User: How can a minibinder hold on to a site where exposed hydrophobic side chains sit right beside charged ones? The target is a helix-turn-helix domain-containing protein from Mycobacteriales.

Target sequence: MSAKTTTPHFMSLQDAAVRTGFSVFTFREKIASGELPAYRLSDKPGSAIRVKVADVDATMKPVIPAEIYADRQAGTR

Starting binder: SIYLRKAKKIVKEAINALKGVDKQLATIFKLTYDDLEDGKDEEKMLNEVEESLEKAIKYFKARSGKKSNRKAAKDLEKLLKKIKKVIKAYKNQ

Structure prediction before any mutation:
């Protein structure tokens, strides 16, 4: 039985902002509230903070119900 | 760089001003400080400090019924002036 794994992609908060169009401040808010886990590259002081791409994407909520987007994805473009 | 060192000092003062006033905002500035330690993309980092101060000031001004919030807004406004000077100097180098 093979394990199904997705290797987590990690990104900086700056990259998360570019990816989503929201501010770095927004992601720092989500980290501070516990909504978005943050990770350090190493245990050393001053180590850069990273977040998982999947977690960043999961913070995005559709304005219109998700089933409408699923219908559009099934359509031709 | 001297601009990132000045920004780190400003952020540390912001953390101190927020102690005992707002734990979540203090944490946001602690995270900001950690990113500055990375030292990459200097102009972007300086702009993020300015934005964070502007947003925190807005937050406290919207909640100005509390004396501690009014004091925090005043303290952060002084720091906002400082980071604007750092950014201006950075752009003029």
């Amino acid at each position: 039985m093979s394990a199904k794994t997705t290797t987590p992609h990690f990104m900086s908060l700056q990259d998360a902002a570019v990816r989503t169009g929201f501010s770095v401040f927004t992601f720092r808010e989500k980290i501070a509230s516990g909504e978005l886990p943050a990770y350090r590259l190493s245990d050393k002081p001053g180590s850069a903070i990273r977040v998982k791409v999947a977690d960043v994407d999961a913070t995005m909520k559709p304005v219109i119900p998700a089933e409408i987007y699923a219908d559009r994805q099934a359509g031709t473009r | 760089s001297i601009y990132l060192r000045k920004a780190k000092k400003i952020v540390k003062e912001a953390i101190n001003a927020l102690k005992g006033v707002d734990k979540q905002l203090a944490t946001i500035f602690k995270l900001t400080y950690d990113d500055l330690e990375d030292g990459k993309d200097e102009e972007k980092m300086l702009n993020e400090v300015e934005e964070s101060l502007e947003k925190a000031i807005k937050y406290f001004k919207a909640r100005s019924g509390k004396k501690s919030n009014r004091k925090a807004a005043k303290d952060l406004e002084k720091l906002l002036k400082k980071i604007k000077k750092v950014i201006k100097a950075y752009k003029n180098q």

Reply: It has to cover the nonpolar surface without leaving buried charges unpaired. Here the binder's second and third helices face target Phe25, Ile31, Ala32 and Ile49, which lie among Arg28, Glu29 and Arg40. All the structures and outcomes are computed predictions, untested by experiment.

User: Classify the E48D plus K55R variant as affinity-enhancing, affinity-reducing or neutral.

Reply: Neutral, as predicted. On binder helix 3, Asp48 keeps the salt bridge to target Arg28 but gives up glutamate's contacts with Gln14 and Val24. Binder Arg55 still lies against target Phe25, without lysine's hydrogen bond to Ser23, and binder Asp35 loses its hydrogen bond to Gln14. Those contacts seem dispensable in this combination. The starting sequence remains the working design.

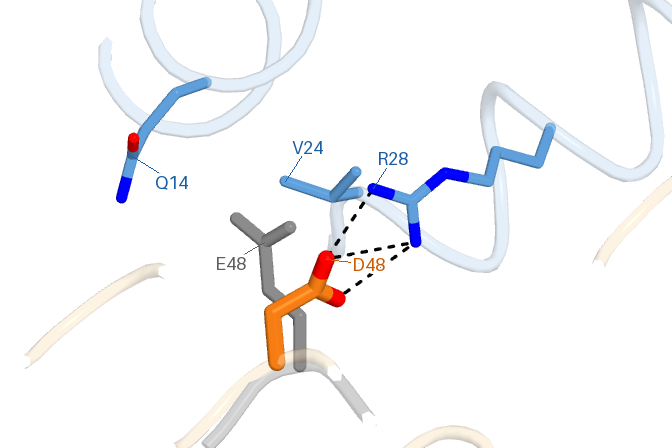
E48D beside target Gln14, Val24 and Arg28, with the old side chain gray, the new one orange and target residues blue. Here and below, any dashes link polar atoms that lie close in one sampled model; the text follows the consensus of the predictions, so the two can differ.

User: What happens to binding if we go with L25E and E48D?

Reply: It is predicted to weaken. Leu25, on binder helix 2, only grazes target Phe25, and the variant has no reliable pose to inspect. Since E48D is tolerated alongside K55R, suspicion falls on the new charge at position 25, though this step does not isolate it.

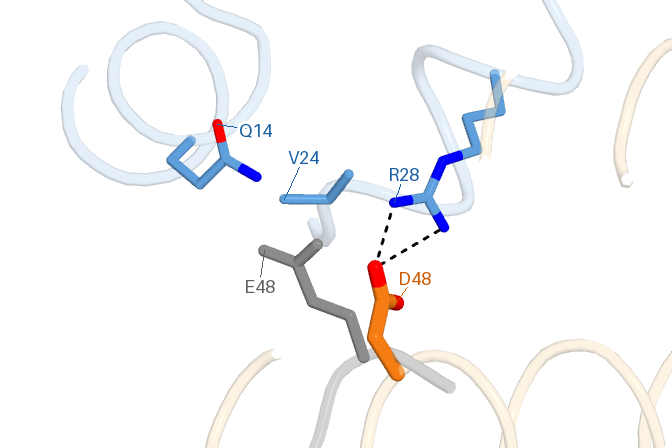
E48D with target Gln14, Val24 and Arg28.

User: If we make E48L, do we lose affinity?

Reply: Yes, predicted affinity falls sharply, and no dependable binding arrangement emerges. Leucine can form neither binder Glu48's salt bridge to target Arg28 nor its hydrogen bond to Gln14. Aspartate can manage with the bridge alone, so the negative charge is probably what matters.

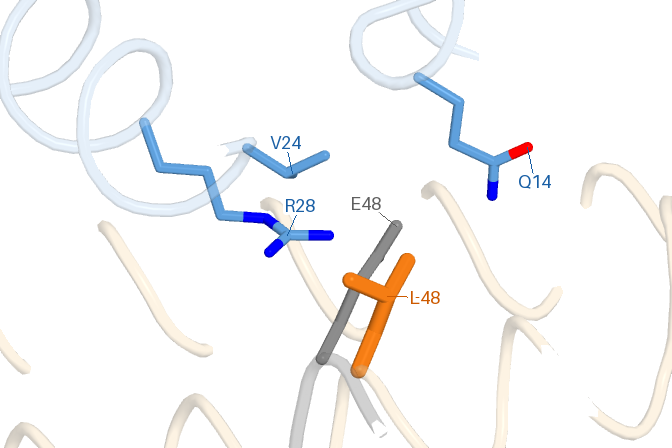
E48L near target Gln14, Val24 and Arg28.

User: How would you classify L31F?

Reply: Affinity-reducing in the model. Leu31, on binder helix 2, nestles among target Arg28, Ile31 and Ile49. The variant cannot be placed with confidence, but a rigid, larger ring plausibly fits that space less well than leucine does.

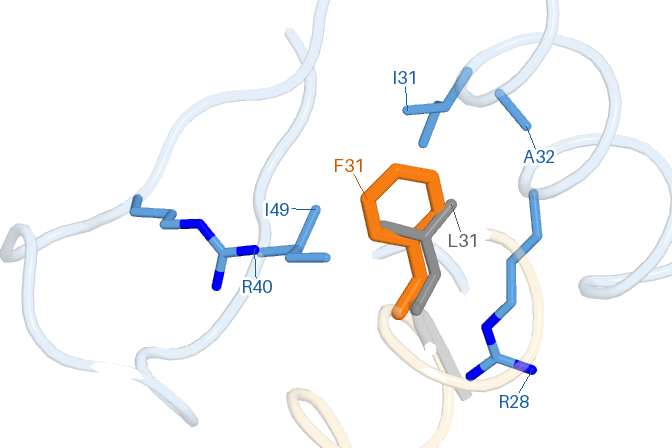
L31F among target Arg28, Ile31, Ala32, Arg40 and Ile49.

User: What happens with E37F and S52L?

Reply: Computed binding gets much weaker. In the working design, Glu37 on helix 2 touches target Gly46, and Ser52 on helix 3 meets target Phe25. Both replacements add hydrophobic bulk that may crowd the interface, but without a trustworthy pose neither can be singled out.

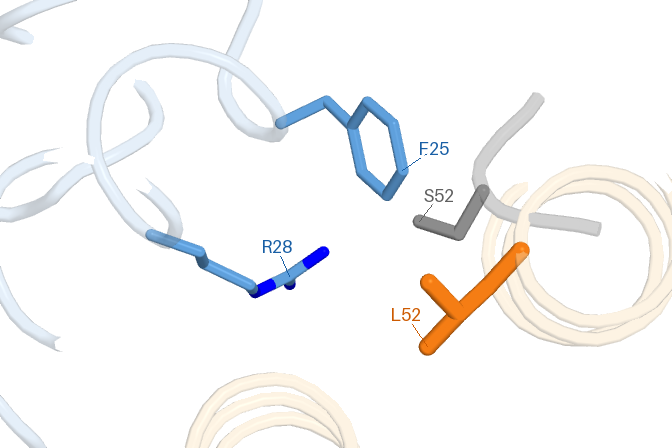
S52L beside target Phe25 and Arg28.

User: Do K44Y and K55F cost us affinity?

Reply: Yes, a large loss is predicted. These lysines on binder helix 3 contact target Gln14 and Phe25 respectively, and Lys55 also hydrogen-bonds to target Ser23. The pair removes two positive charges and puts rings in place of flexible chains. The resulting complex is too uncertain to show which change hurts.

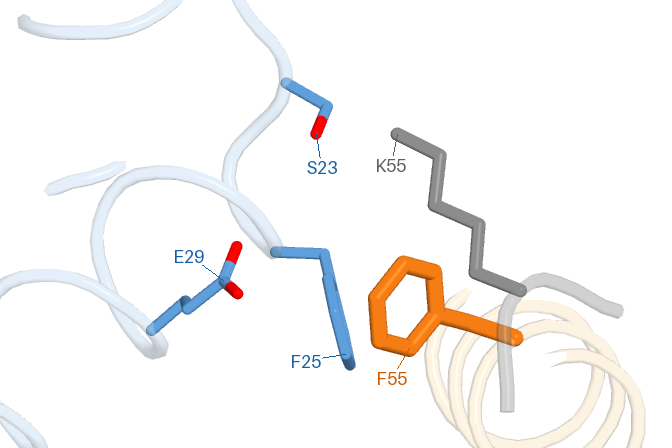
K55F with target Ser23, Phe25 and Glu29.

User: Is L25V with T32R enhancing, reducing or neutral?

Reply: Strongly affinity-reducing, by prediction, with no settled pose. On binder helix 2, Leu25 hardly reaches the target, whereas Thr32 rests against target Arg28 and hydrogen-bonds to it. An arginine there would bring two positive charges together, a plausible cause, although L25V may contribute.

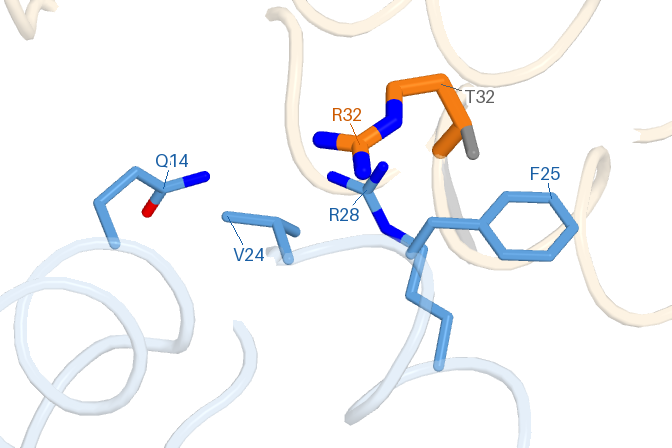
T32R, laid onto the working design's pose, with target Gln14, Val24, Phe25 and Arg28.

User: What does G39Y do to binding?

Reply: It improves in the model. Gly39, in a binder loop, has no steady contact, while tyrosine reaches target Gln14. Binder Asp34 also gains packing and a backbone hydrogen bond at target Gly46. Meanwhile, binder Glu37 leaves Gly46, and binder Asp35 and Lys44 lose their contacts with Gln14. The added surface and rearrangement apparently outweigh those losses, and G39Y joins the working design.

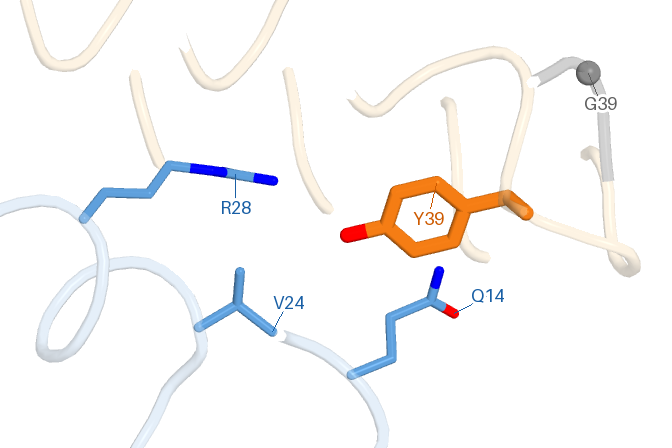
G39Y, with the old binder laid onto the new pose, near target Gln14, Val24 and Arg28.

User: If we now make I28L and Y39I, does affinity drop?

Reply: Yes, it is expected to drop steeply. Ile28, on binder helix 2, sits against target Phe25, Arg28 and Glu29, and binder Tyr39 covers Gln14. Altered branching at one position or loss of the ring at the other could spoil the fit, but no credible pose distinguishes them.

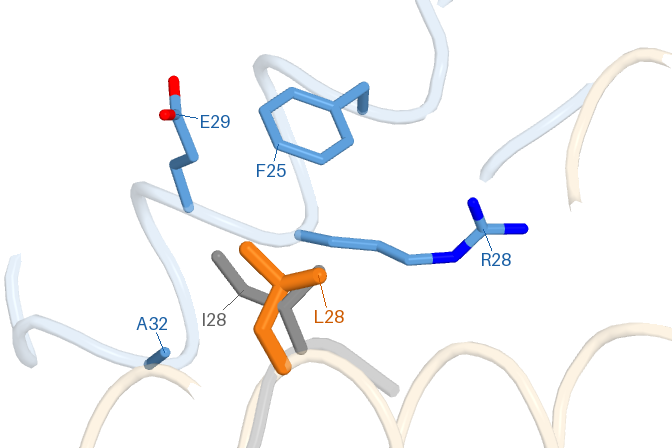
I28L among target Phe25, Arg28, Glu29 and Ala32.

User: Classify I28K together with K55W.

Reply: Strongly affinity-reducing, as computed, and the binding geometry is unresolved. Binder Lys28 would put a positive charge into a packing position next to target Arg28. Binder Trp55 would replace the lysine that bonds to target Ser23 with a bulky ring. Either could be costly.

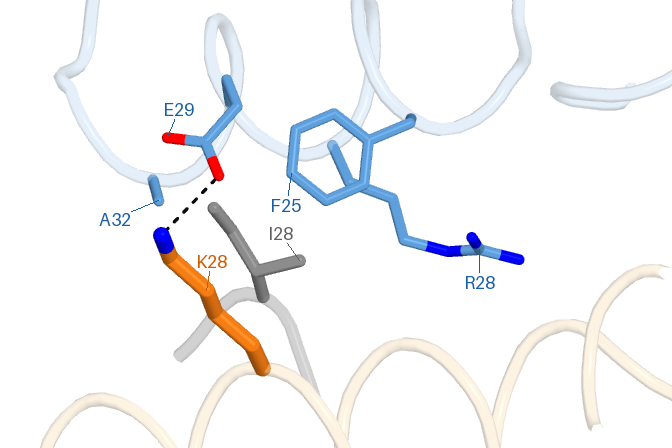
I28K with target Phe25, Arg28, Glu29 and Ala32.

User: What happens if we go with T32L and E48D?

Reply: Predicted binding improves. Binder Leu32 gives up threonine's hydrogen bond but stays against target Arg28, and Asp48 preserves the salt bridge. Binder Tyr39 gains a hydrogen bond to that same arginine, while Asp34 loses its contacts with target Gly46. Nonpolar cover along the arginine, with polar partners at its tip, may suit it better. The credit belongs to the pair, and both substitutions are carried forward.

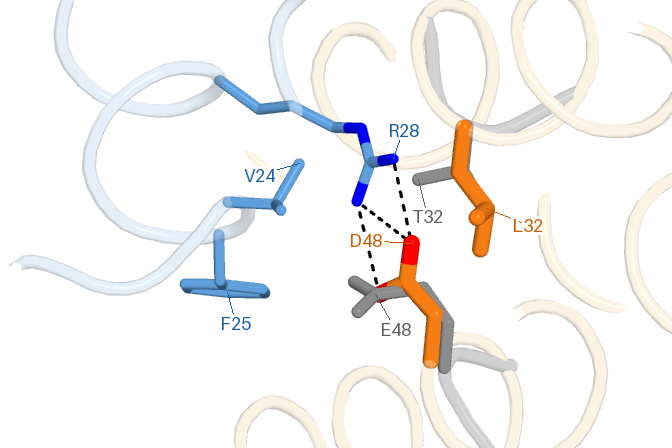
E48D and T32L around target Val24, Phe25 and Arg28.

User: Would we lose affinity with L31Y and L32F?

Reply: Yes, modelled affinity falls a long way, leaving no convincing pose. Both binder leucines lie against target Arg28, and Leu31 also meets target Ile31 and Ile49. Together with L31F, this suggests that position 31 accommodates rings poorly. The separate effect of L32F is unknown.

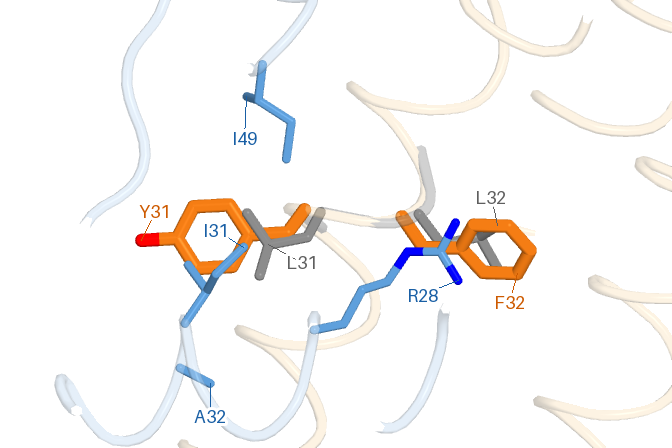
L31Y and L32F near target Arg28, Ile31, Ala32 and Ile49.

User: Which class does Q24F with D34N fall into?

Reply: Affinity-reducing, according to the prediction. On binder helix 2, Gln24 only brushes target Glu29 and Ala32, while phenylalanine contacts both, plus Ser33. Binder Asn34 touches target Gly46 and hydrogen-bonds to its backbone, but lacks aspartate's salt bridge to Arg40 and contact with Ile49. The lost charge pair may outweigh the new packing.

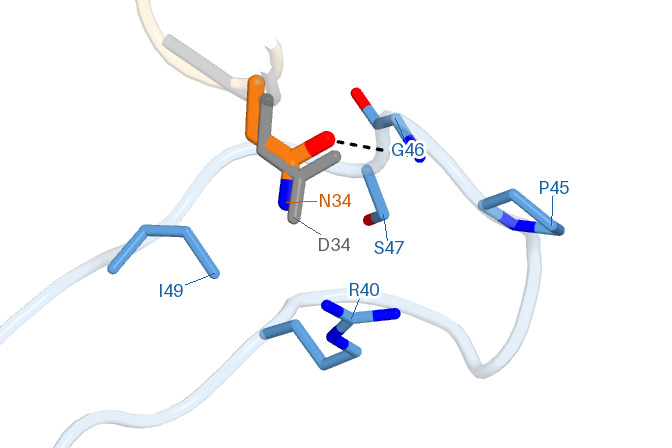
D34N beside target Arg40, Pro45, Gly46, Ser47 and Ile49.

User: How does binding respond to D35N and D48E?

Reply: It is predicted to get far weaker, with no reliable placement of the binder. Asp35 on its second helix and Asp48 on its third both form salt bridges with target Arg28. Glutamate at 48 makes that bridge in earlier designs, so neutralizing Asp35 is the likelier cause, though glutamate might fit less well alongside Leu32.

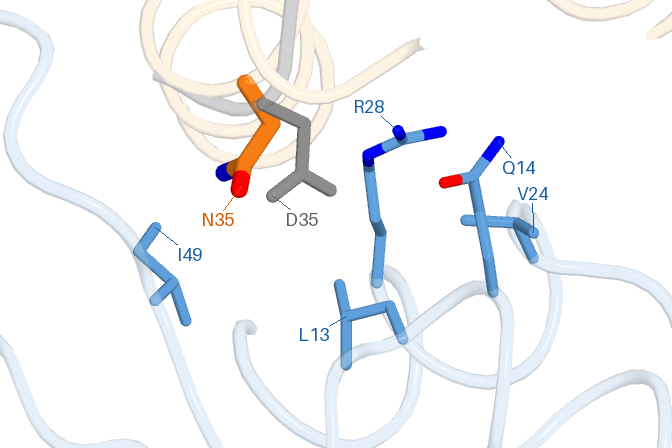
D35N among target Leu13, Gln14, Val24, Arg28 and Ile49.

User: If we make Q24R and A26V, do we lose affinity?

Reply: No, the model has us gaining it. Binder Arg24 turns a glancing contact into a salt bridge with target Glu29, while position 26 on the same helix has no steady target contact before or after. Binder Asp34 regains its contacts with target Gly46, and Tyr39 loses its hydrogen bond to target Arg28. The new charge pair is the most direct explanation, but valine could help indirectly. Both enter the working design.

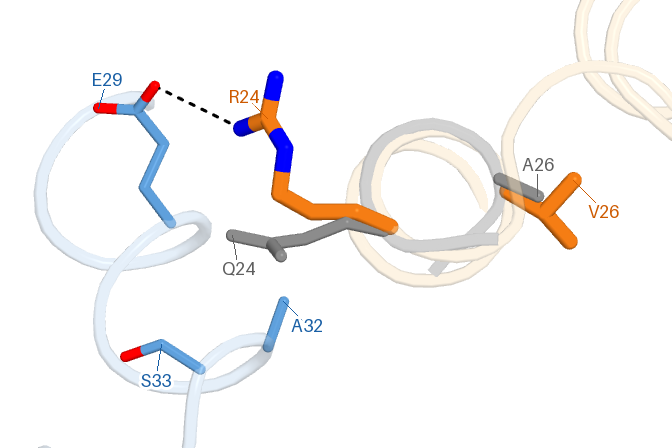
Q24R and A26V with target Glu29, Ala32 and Ser33.

User: Classify S52A.

Reply: Affinity-reducing, as modelled. Binder Ala52 still touches target Phe25, but Asp48 loses its salt bridge to target Arg28, even as Tyr39 regains a hydrogen bond there. The serine hydroxyl may help organize the polar groups around that arginine.

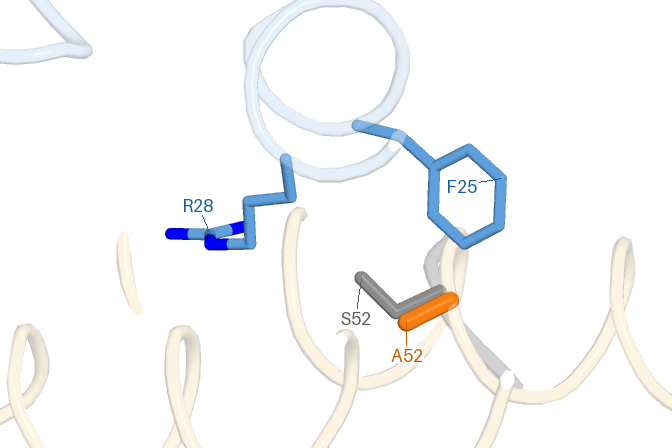
S52A next to target Phe25 and Arg28.

User: What happens to binding with I28D?

Reply: It is expected to weaken. Binder Asp28 forms a salt bridge with target Arg28, at the expense of isoleucine's packing and the salt bridges made by binder Arg24, Asp35 and Asp48. New contacts from binder Tyr33 to target Pro45 and Gly46, and from Asp35 to target Leu13, apparently fail to compensate. An added charge pair can displace existing ones.

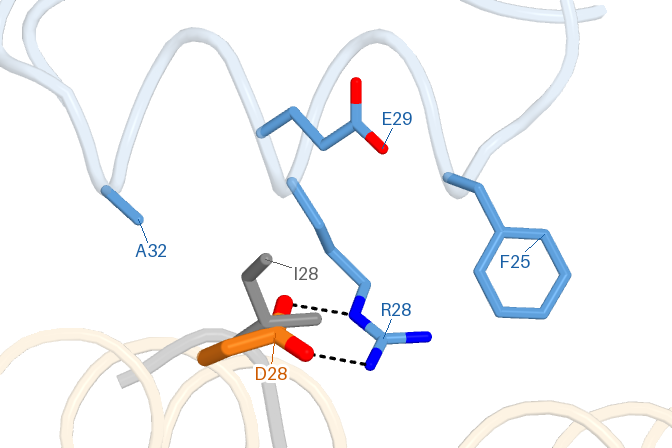
I28D among target Phe25, Arg28, Glu29 and Ala32.

User: Does I28V cost affinity?

Reply: No, predicted affinity is roughly kept. Binder Val28 meets target Phe25, Arg28 and Glu29 just as isoleucine does, probably because both are nonpolar and beta-branched. With no clear gain, the working design keeps Ile28.

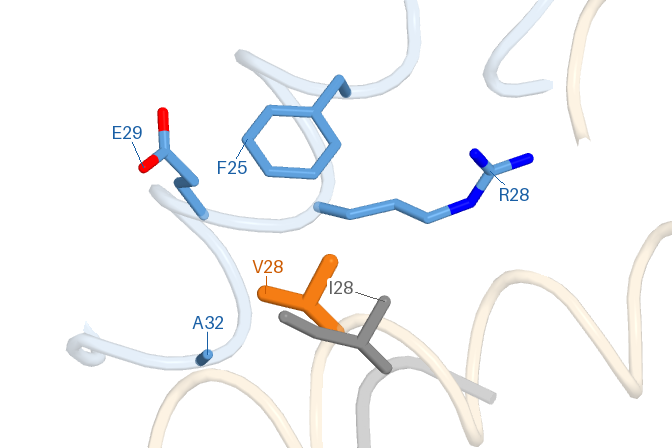
I28V with target Phe25, Arg28, Glu29 and Ala32.

User: How do you classify R24E combined with S52A?

Reply: Strongly affinity-reducing in the prediction. Binder Glu24 touches target Ala32 but loses arginine's bridge to Glu29, and binder Ile28 also picks up Ala32. As with S52A alone, Ala52 stays on target Phe25, while target Arg28 trades its bridge with Asp48 for a hydrogen bond with Tyr39. The larger loss here points to an added cost of R24E, plausibly from placing like charges together.

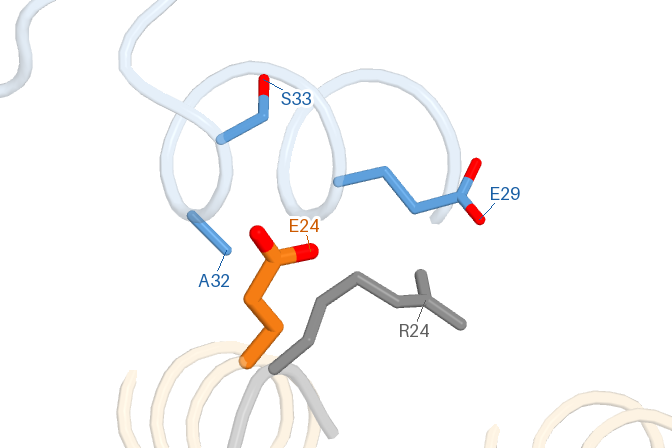
R24E near target Glu29, Ala32 and Ser33.

User: Which design ranks highest overall?

Reply: The one carrying Q24R, A26V, T32L, G39Y and E48D. It is predicted to bind far better than the start, with a confidently modelled interface.

Its sequence: SIYLRKAKKIVKEAINALKGVDKRLVTIFKLLYDDLEDYKDEEKMLNDVEESLEKAIKYFKARSGKKSNRKAAKDLEKLLKKIKKVIKAYKNQ

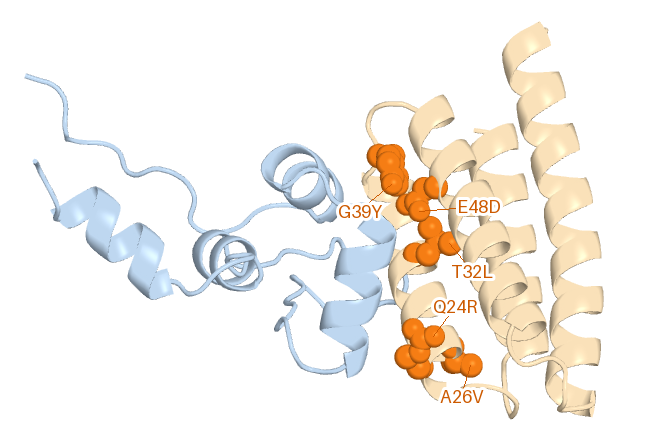
The whole final complex, with the target pale blue, the binder pale orange and side chains that differ from the start as orange spheres.

User: So what does this target want from a binder?

Reply: The predictions favor surrounding target Arg28 with acids at binder positions 35 and 48 and aliphatic side chains beside them: isoleucine or valine at 28, and leucine at 31 and 32. Further out, they favor complementary charges, with binder Arg24 facing target Glu29 and Asp34 facing target Arg40. Binder Asp38 also pairs with target Arg50 in the final model, and Thr27 meets target Ala32, though no step probes either. Binder Tyr39 covers target Gln14, while the small, polar Ser52 and flexible Lys55 lie against target Phe25.

They disfavor rings at binder position 31, a charge at 28, an acid at 24, and replacing Ser52 with a nonpolar residue. Variants that remove the negative charge at 34, 35 or 48 also fare worse. Several of these warnings rest on paired substitutions, so the firmest are those seen alone: E48L, L31F, S52A and I28D.